The target is a carbohydrate-binding module family 25 domain-containing protein from Bacillota; the sequence shown may be only one domain of it.

Target sequence: MNSIKPFVYSHPIQGVQVKPLTEDGKKVSILYNGLLAQAGAGEIYLHCGTGDISNWENISDLPMERKSNGWEKTVRLESSRQLNFCFRDGINNWDNNGGANWAYRISG

The binder is a nanobody of 116 residues, numbered here straight along the chain rather than by an antibody scheme.

Starting binder sequence: EVQLVESGGGQVETGGSLRLSCQASGSISSLNLLAWFRQRPGKEREFVATILLKIDRITYGSSVKGRFTISRDNAKSTVYLQMNSLKPEDTAVYYCYAQRGPRNSWGQGTQVTVSS

Predicted structure:
Amino acid sequence: MNSIKPFVYSHPIQGVQVKPLTEDGKKVSILYNGLLAQAGAGEIYLHCGTGDISNWENISDLPMERKSNGWEKTVRLESSRQLNFCFRDGINNWDNNGGANWAYRISG
Amino acid sequence: EVQLVESGGGQVETGGSLRLSCQASGSISSLNLLAWFRQRPGKEREFVATILLKIDRITYGSSVKGRFTISRDNAKSTVYLQMNSLKPEDTAVYYCYAQRGPRNSWGQGTQVTVSS
């Protein structure tokens, strides 16, 4: 995602927006309103990992919170400068951007 | 991995209808999700219609709801998209999509052109 400004939601990419919540970009809110949200999922998880997009590290499934405009989760990057992610529901449906996933990179 | 091949695209006038077919190389009854996507000129690929197979739930994009119908025939391993009341803004390459867990498959796409 190019040109992410702090404290402002990014332009939507396939139903995903991000908003850095700190000047250093290490705390970021992810807003999801893509395939699974449109399909009426009862729960959505942020499936995320750090490091290289082709070799994710520290993989987690983080439950997201339903909001009026989609599903939201705030993530903090501790030592990594890149977060890779996609989404799943509670019944093994996925939205991984057609296999490309999403990445959030702190400027570099 | 399931192979997907679309057919049925072509040119049609505004108000017309087309039916797209997508032939899968294996059984579709065990997949998690079936869908149609499209990519309009200069735009990102967007979802058009989905079937969540585990709960048999069908959902449509807002721009096609009421005009398009997704369906399937498990015996023929085929997914369909019936497109009615077509508009010029429906002009796009249409892609069949299938998913088993996090593994996904895309067809090569079929062009639909709606003339004024």

Where do the two meet? On the target, the site combines a helix carrying L35, Q38 and A39, a strand carrying N93, W94 and D95, and loops that include Q14, G40, I91, N92, N96 and G98. It offers greasy patches, one large aromatic ring, and many polar groups, including exposed backbone. The binder covers it with its three CDR loops and part of its framework, where E44 and R45 meet Q14, and F47 rests on L35 and Q38.

Everything here is computed: a structure prediction model supplies the poses, and its interface score, not a laboratory assay, decides each outcome.

Each round starts from the current lead, the best design so far.

## Round 1: positions 52, 57 and 102

Q: In CDR2, the binder's L52 packs against A39 and N93, and R57 hydrogen-bonds to the backbone of A39 and G40. In CDR3, P102 sits against W94 and makes a backbone hydrogen bond to N96. Assess whether the L52I/R57Y/P102R variant is likely to gain or lose affinity for the target.

A: Likely to lose affinity, and by a large margin, so the starting design remains the current lead. The model finds no reliable placement for the three new side chains. R57Y removes a positive charge and P102R adds one, but the substitutions came together, so none can be blamed alone.

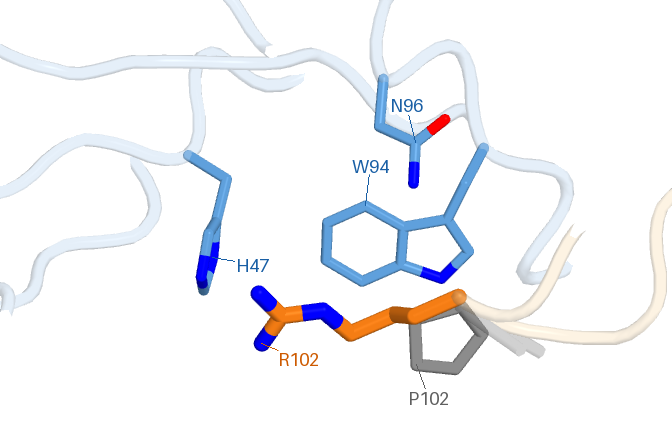
Close-up of P102R, with the old side chain in gray, the new one in orange, and target residues H47, W94 and N96 in blue. Each close-up shows one of several predicted models, with close polar atoms joined by dashes; the discussion ignores those that don't recur across predictions.

## Round 2: positions 52, 99 and 104

Q: L52 is again the residue on A39 and N93. In CDR3, Q99 packs on W94 and hydrogen-bonds to its backbone, while N104 hydrogen-bonds to N96 and packs on G98. Could I trouble you to assess whether L52T/Q99Y/N104Q turns this binder into a better or a worse binder?

A: A much worse binder, by prediction; the lead is unchanged. None of the three positions keeps a dependable pose. Threonine is smaller and more polar than leucine, and tyrosine far bulkier than glutamine, so a poorer fit is plausible, though the shares cannot be separated.

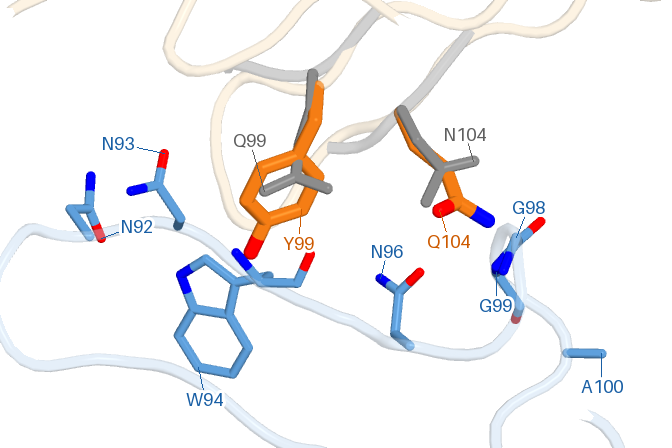
Close-up of Q99Y and N104Q, with the variant laid onto the earlier design's pose, near target residues N93, W94, N96 and G98.

## Round 3: positions 33, 50 and 101

Q: L33 in CDR1 only grazes L35 and N93, T50 in CDR2 packs on L35, and G101 in CDR3 comes lightly near N92 and W94. Does L33D/T50S/G101L improve complementarity at the interface with the target?

A: No, predicted binding worsens greatly, and the lead stays put. The new side chains have no trustworthy placement. An acidic group beside the greasy L35 is one plausible cost, but this round does not isolate it.

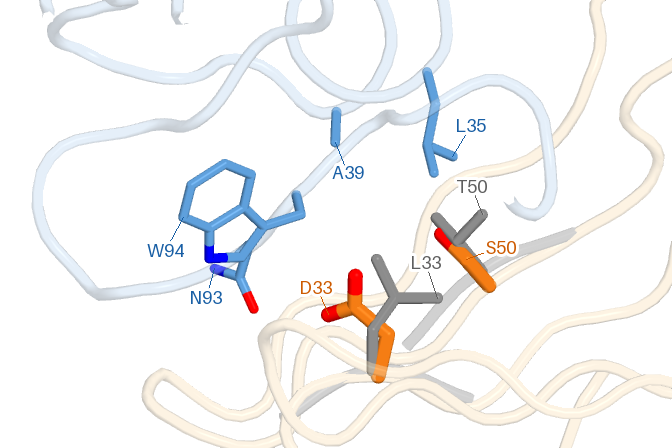
Close-up of L33D and T50S, with the variant laid onto the earlier design's pose, near target residues L35, A39, N93 and W94.

## Round 4: position 55

Q: I55, in CDR2, packs on the target's I91, one greasy side chain against another. How does I55V change affinity for the target?

A: It probably lowers it, plainly but less drastically than the earlier rounds did, so I55 stays in the lead. V55 still packs on I91. Valine is one carbon shorter, so it probably fills the contact less well.

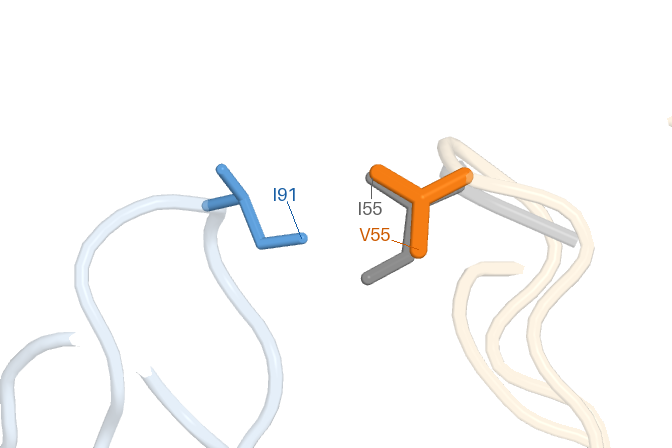
Close-up of I55V beside target residue I91.

## Round 5: position 53

Q: L53 is a CDR2 residue with no steady contact to the target. Is the L53S variant a weaker or stronger partner for the target?

A: Weaker, it appears, and by a wide margin in the prediction; L53 is kept. S53 has no confident placement either. Contacts do not explain this one. Perhaps the greasy leucine helps the loop hold its shape, but that is only a guess.

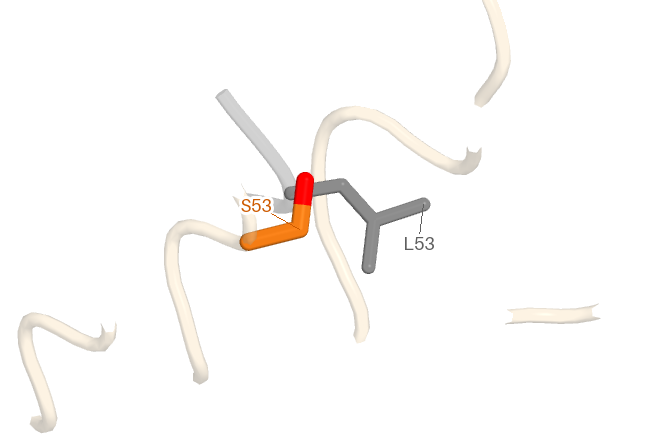
Close-up of L53S, with no target residue close enough to be drawn.

## Round 6: position 104

Q: N104, near the end of CDR3, hydrogen-bonds to the target's N96 and packs on G98. Assess whether the N104K variant is likely to gain or lose affinity for the target.

A: Likely to lose a great deal of affinity, so N104 remains in the lead. The model cannot place K104 with confidence. Lysine is longer and positively charged, which probably suits this small polar spot poorly.

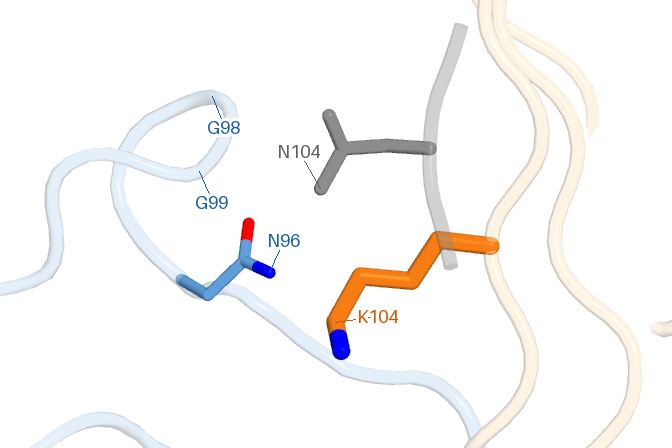
Close-up of N104K near target residues N96, G98 and G99.

## Round 7: position 52

Q: L52 returns, this time alone, with its packing on A39 and N93 at stake. Could I trouble you to assess whether L52A turns this binder into a better or a worse binder?

A: A far worse binder, the model predicts, and L52 stays. A52 has no secure pose. Alanine keeps the greasy character but gives up most of the bulk, so the likely loss is packing.

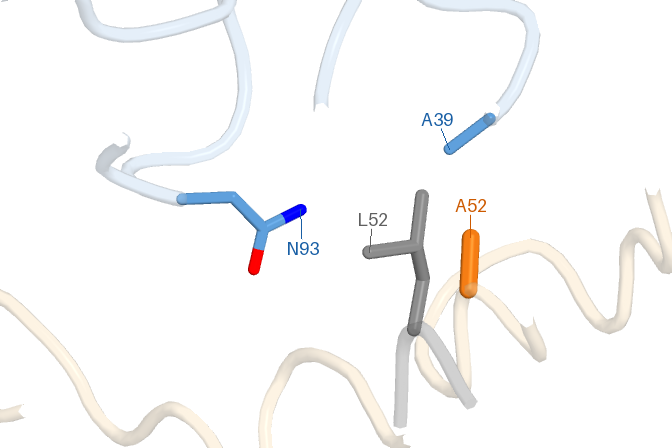
Close-up of L52A near target residues A39 and N93.

## Round 8: position 32

Q: N32, in CDR1, hydrogen-bonds through its side chain to the backbone of the target's N92. Does N32Y improve complementarity at the interface with the target?

A: No, predicted binding worsens sharply, and the lead holds. Y32 cannot be placed reliably. Tyrosine can still form hydrogen bonds, but it is much larger than asparagine, and bulk is the likelier problem.

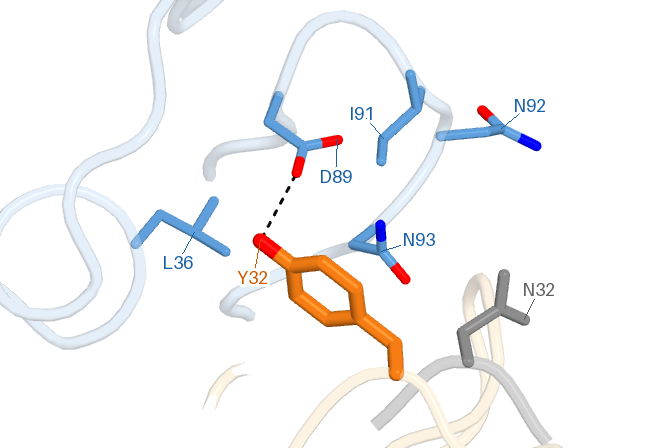
Close-up of N32Y near target residues L36, D89, I91, N92 and N93.

## Round 9: position 33

Q: L33 makes only light contact with L35 and N93. How does L33R change affinity for the target?

A: It probably lowers it severely, so L33 is retained. No confident placement emerges for R33. A long, charged side chain is probably a poor match for a position next to the greasy L35.

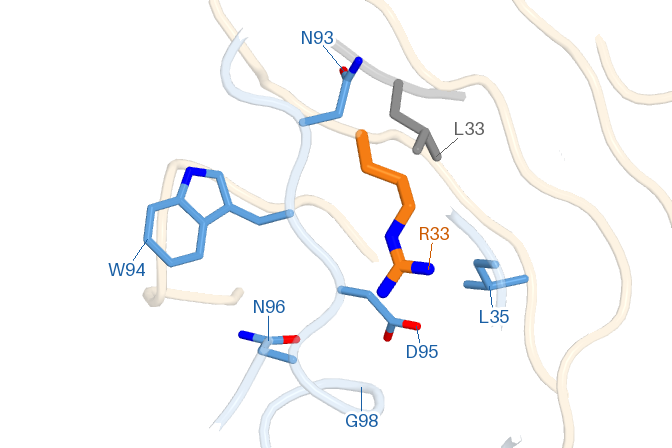
Close-up of L33R near target residues L35, N93, W94 and D95.

## Round 10: positions 50, 59 and 102

Q: T50 packs on L35, T59 packs on A39, and P102 combines packing on W94 with its backbone hydrogen bond to N96. Is the T50V/T59A/P102M variant a weaker or stronger partner for the target?

A: Stronger, it appears, and by a large predicted margin: this variant becomes the current lead. V50 now reaches both L35 and A39, A59 still packs on A39, and M102 keeps both of P102's contacts. Swapping threonine for greasier side chains probably suits this helix face, though the three substitutions cannot be credited separately.

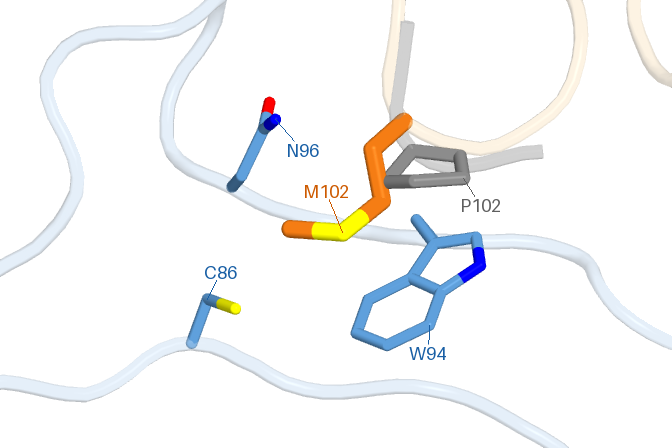
Close-up of P102M near target residues C86, W94 and N96.

## Round 11: position 57

Q: In the new lead, R57 hydrogen-bonds to the backbone of G40. Assess whether the R57W variant is likely to gain or lose affinity for the target.

A: Likely to lose affinity, by a large margin, so R57 stays. W57 has no settled pose. Tryptophan is bulky, uncharged and mostly greasy, probably a poor replacement for an arginine reaching exposed backbone.

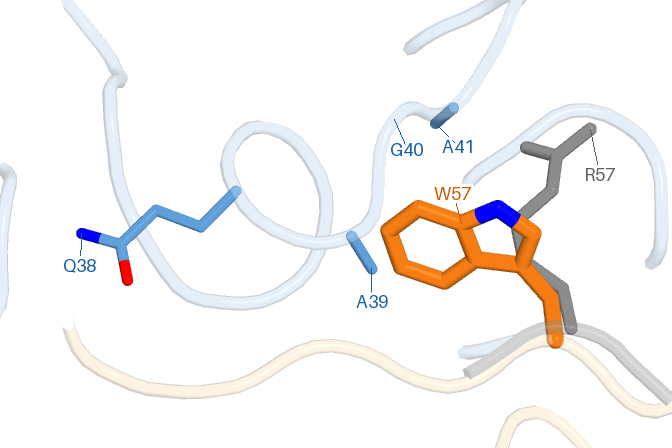
Close-up of R57W near target residues Q38, A39, G40 and A41.

## Round 12: position 55

Q: I55 still packs on I91. Could I trouble you to assess whether I55R turns this binder into a better or a worse binder?

A: A much worse binder, by prediction, and the lead does not move. Yet R55 gains a salt bridge with D89, a hydrogen bond to the backbone of G40, and packing on A41 and I91, while Y97 newly packs on G98. The contacts alone do not explain the drop; a longer list is not always a better interface.

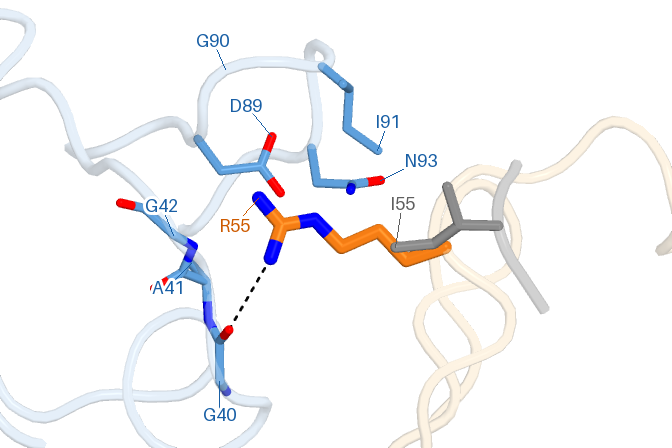
Close-up of I55R near target residues G40, A41, D89 and I91.

## Round 13: position 52

Q: In the current lead, L52 packs on A39. Does L52F improve complementarity at the interface with the target?

A: No, predicted binding worsens greatly, and L52 is kept. F52 touches more, packing on L35, L36, A39 and N93, but the whole pose shifts. F47 lets go of Q38, V50 of L35, and R57 of the G40 backbone. The larger ring probably wins its contacts at its neighbors' expense.

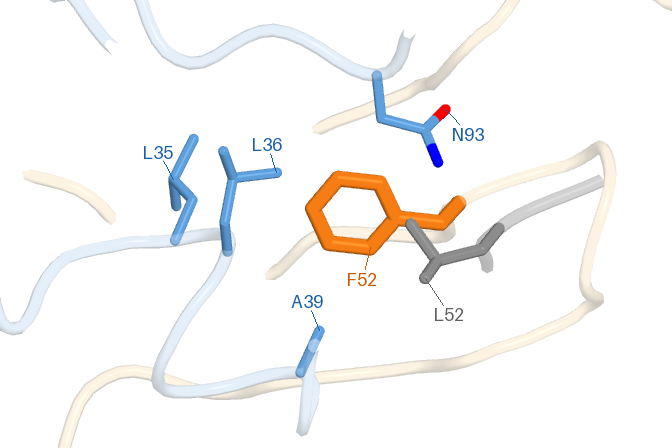
Close-up of L52F near target residues L35, L36, A39 and N93.

## Round 14: position 99

Q: Q99 both packs on W94 and hydrogen-bonds to its backbone. How does Q99L change affinity for the target?

A: It probably lowers it by a wide margin, so Q99 remains. L99 has no confident pose. Leucine's side chain cannot hydrogen-bond, which is the likely weakness here.

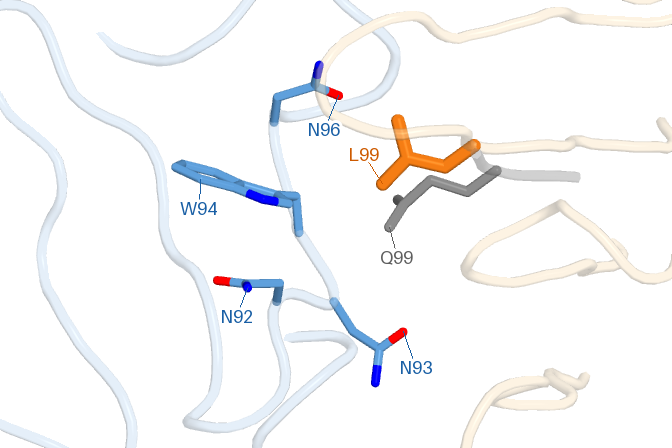
Close-up of Q99L near target residues N92, N93, W94 and N96.

## Round 15: position 99

Q: The same Q99, with the same two contacts to W94, now meets an acidic replacement. Is the Q99E variant a weaker or stronger partner for the target?

A: Stronger, it appears: a plain predicted gain, and Q99E joins the current lead. E99 keeps both the packing and the hydrogen bond, and L33 now packs on N93. Glutamate is close to glutamine in size and still polar, which probably explains why the contacts survive; why the charge helps is less clear.

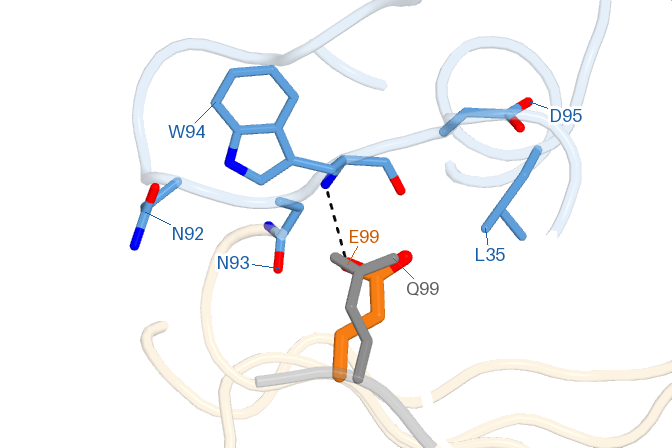
Close-up of Q99E near target residues L35, N93, W94 and D95.

## Round 16: position 55

Q: I55 remains against I91. Assess whether the I55L variant is likely to gain or lose affinity for the target.

A: Likely to lose affinity, plainly rather than drastically, so I55 stays. L55 still packs on I91, but E44 loses its packing on Q14 and its hydrogen bond to that residue's backbone. Leucine is the same size as isoleucine but branches differently, so shape probably matters.

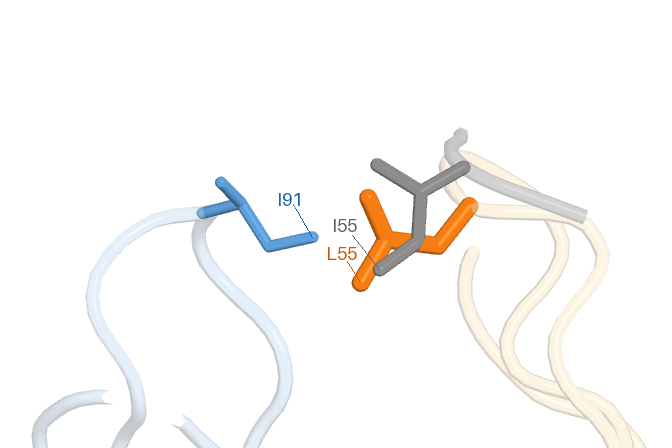
Close-up of I55L beside target residue I91.

## Round 17: positions 32, 99 and 101

Q: In the current lead, N32 only brushes I91, N92 and N93, E99 packs on W94 and hydrogen-bonds to its backbone, and G101 lies lightly near N92 and W94. Could I trouble you to assess whether N32D/E99M/G101Y turns this binder into a better or a worse binder?

A: A far worse binder, the model predicts; the lead stands. M99 keeps its packing on W94 but not the hydrogen bond, D32 merely skims N93, and Y101 finds no steady contact. K54 gains a hydrogen bond to the backbone of I91, while L33 loses N93 and E44 its packing on Q14. The missing bond at 99 may contribute, but the three changes are not separable.

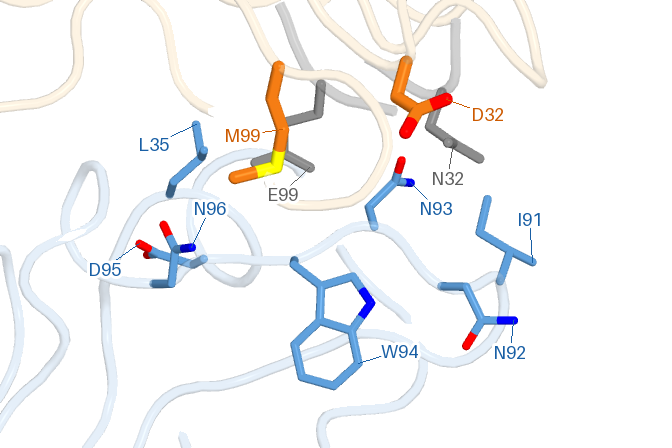
Close-up of E99M and N32D near target residues I91, N92, N93 and W94.

## Round 18: position 32

Q: N32 still makes only light contact with I91, N92 and N93. Does N32F improve complementarity at the interface with the target?

A: No, predicted binding worsens greatly, and N32 is retained. F32 has no reliable placement. Phenylalanine is large and greasy where asparagine is small and polar, a likely mismatch among polar neighbors.

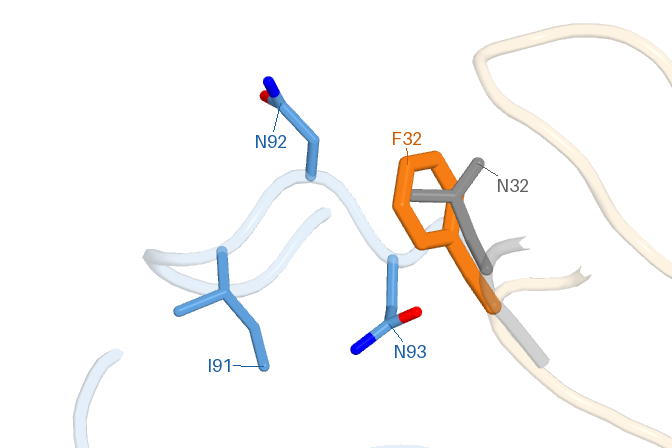
Close-up of N32F near target residues I91, N92 and N93.

## The design that leads at the end

The overall best is the Round 15 design, which carries T50V, T59A, P102M and Q99E. It is predicted to be far better than the start, with a confident modelled interface; whether it truly binds is unknown.

Final binder sequence: EVQLVESGGGQVETGGSLRLSCQASGSISSLNLLAWFRQRPGKEREFVAVILLKIDRIAYGSSVKGRFTISRDNAKSTVYLQMNSLKPEDTAVYYCYAERGMRNSWGQGTQVTVSS

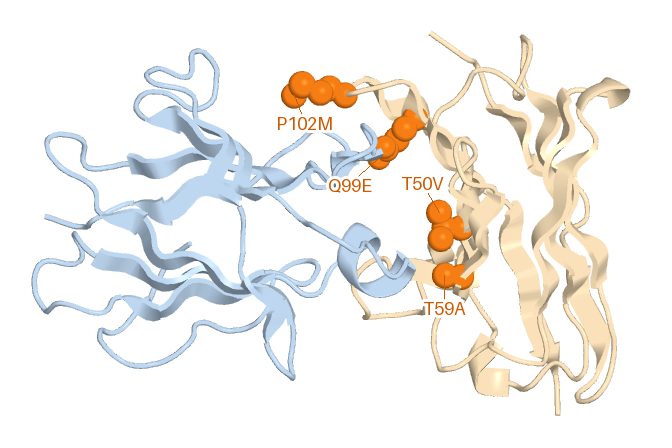
The whole final complex, with the target pale blue, the binder pale orange, and the side chains that differ from the start shown as orange spheres.

## What this target wants from a binder

Against the helix, the predictions favor compact, greasy side chains. Leucine at 52 is the clearest case: alanine and phenylalanine each fail alone, and isoleucine and threonine fail in company. Valine at 50 and alanine at 59 belong to the winning set, though their separate shares are unknown.

At 55, facing I91, isoleucine is favored. Valine and leucine cost something, and arginine costs far more despite its added contacts.

Around W94, position 99 favors a side chain that both packs and hydrogen-bonds to the backbone. Glutamate does best, glutamine serves, and leucine fails. Methionine at 102 keeps the packing on W94 and the backbone bond to N96, but its gain came alongside others.

At 104, asparagine is favored for N96 and G98; lysine fails alone, and glutamine fails in company. At 32, asparagine is safer than a large aromatic. Keep leucine at 33, where arginine fails, and arginine at 57, where tryptophan fails. Leucine at 53 also appears worth keeping, though its contacts do not say why. Glycine at 101 has been replaced only in company, so its importance remains open.

In short, the predictions favor snug greasy packing on the helix and I91, precise polar contacts around W94 and N96, and caution with bulk or charge that disturbs either.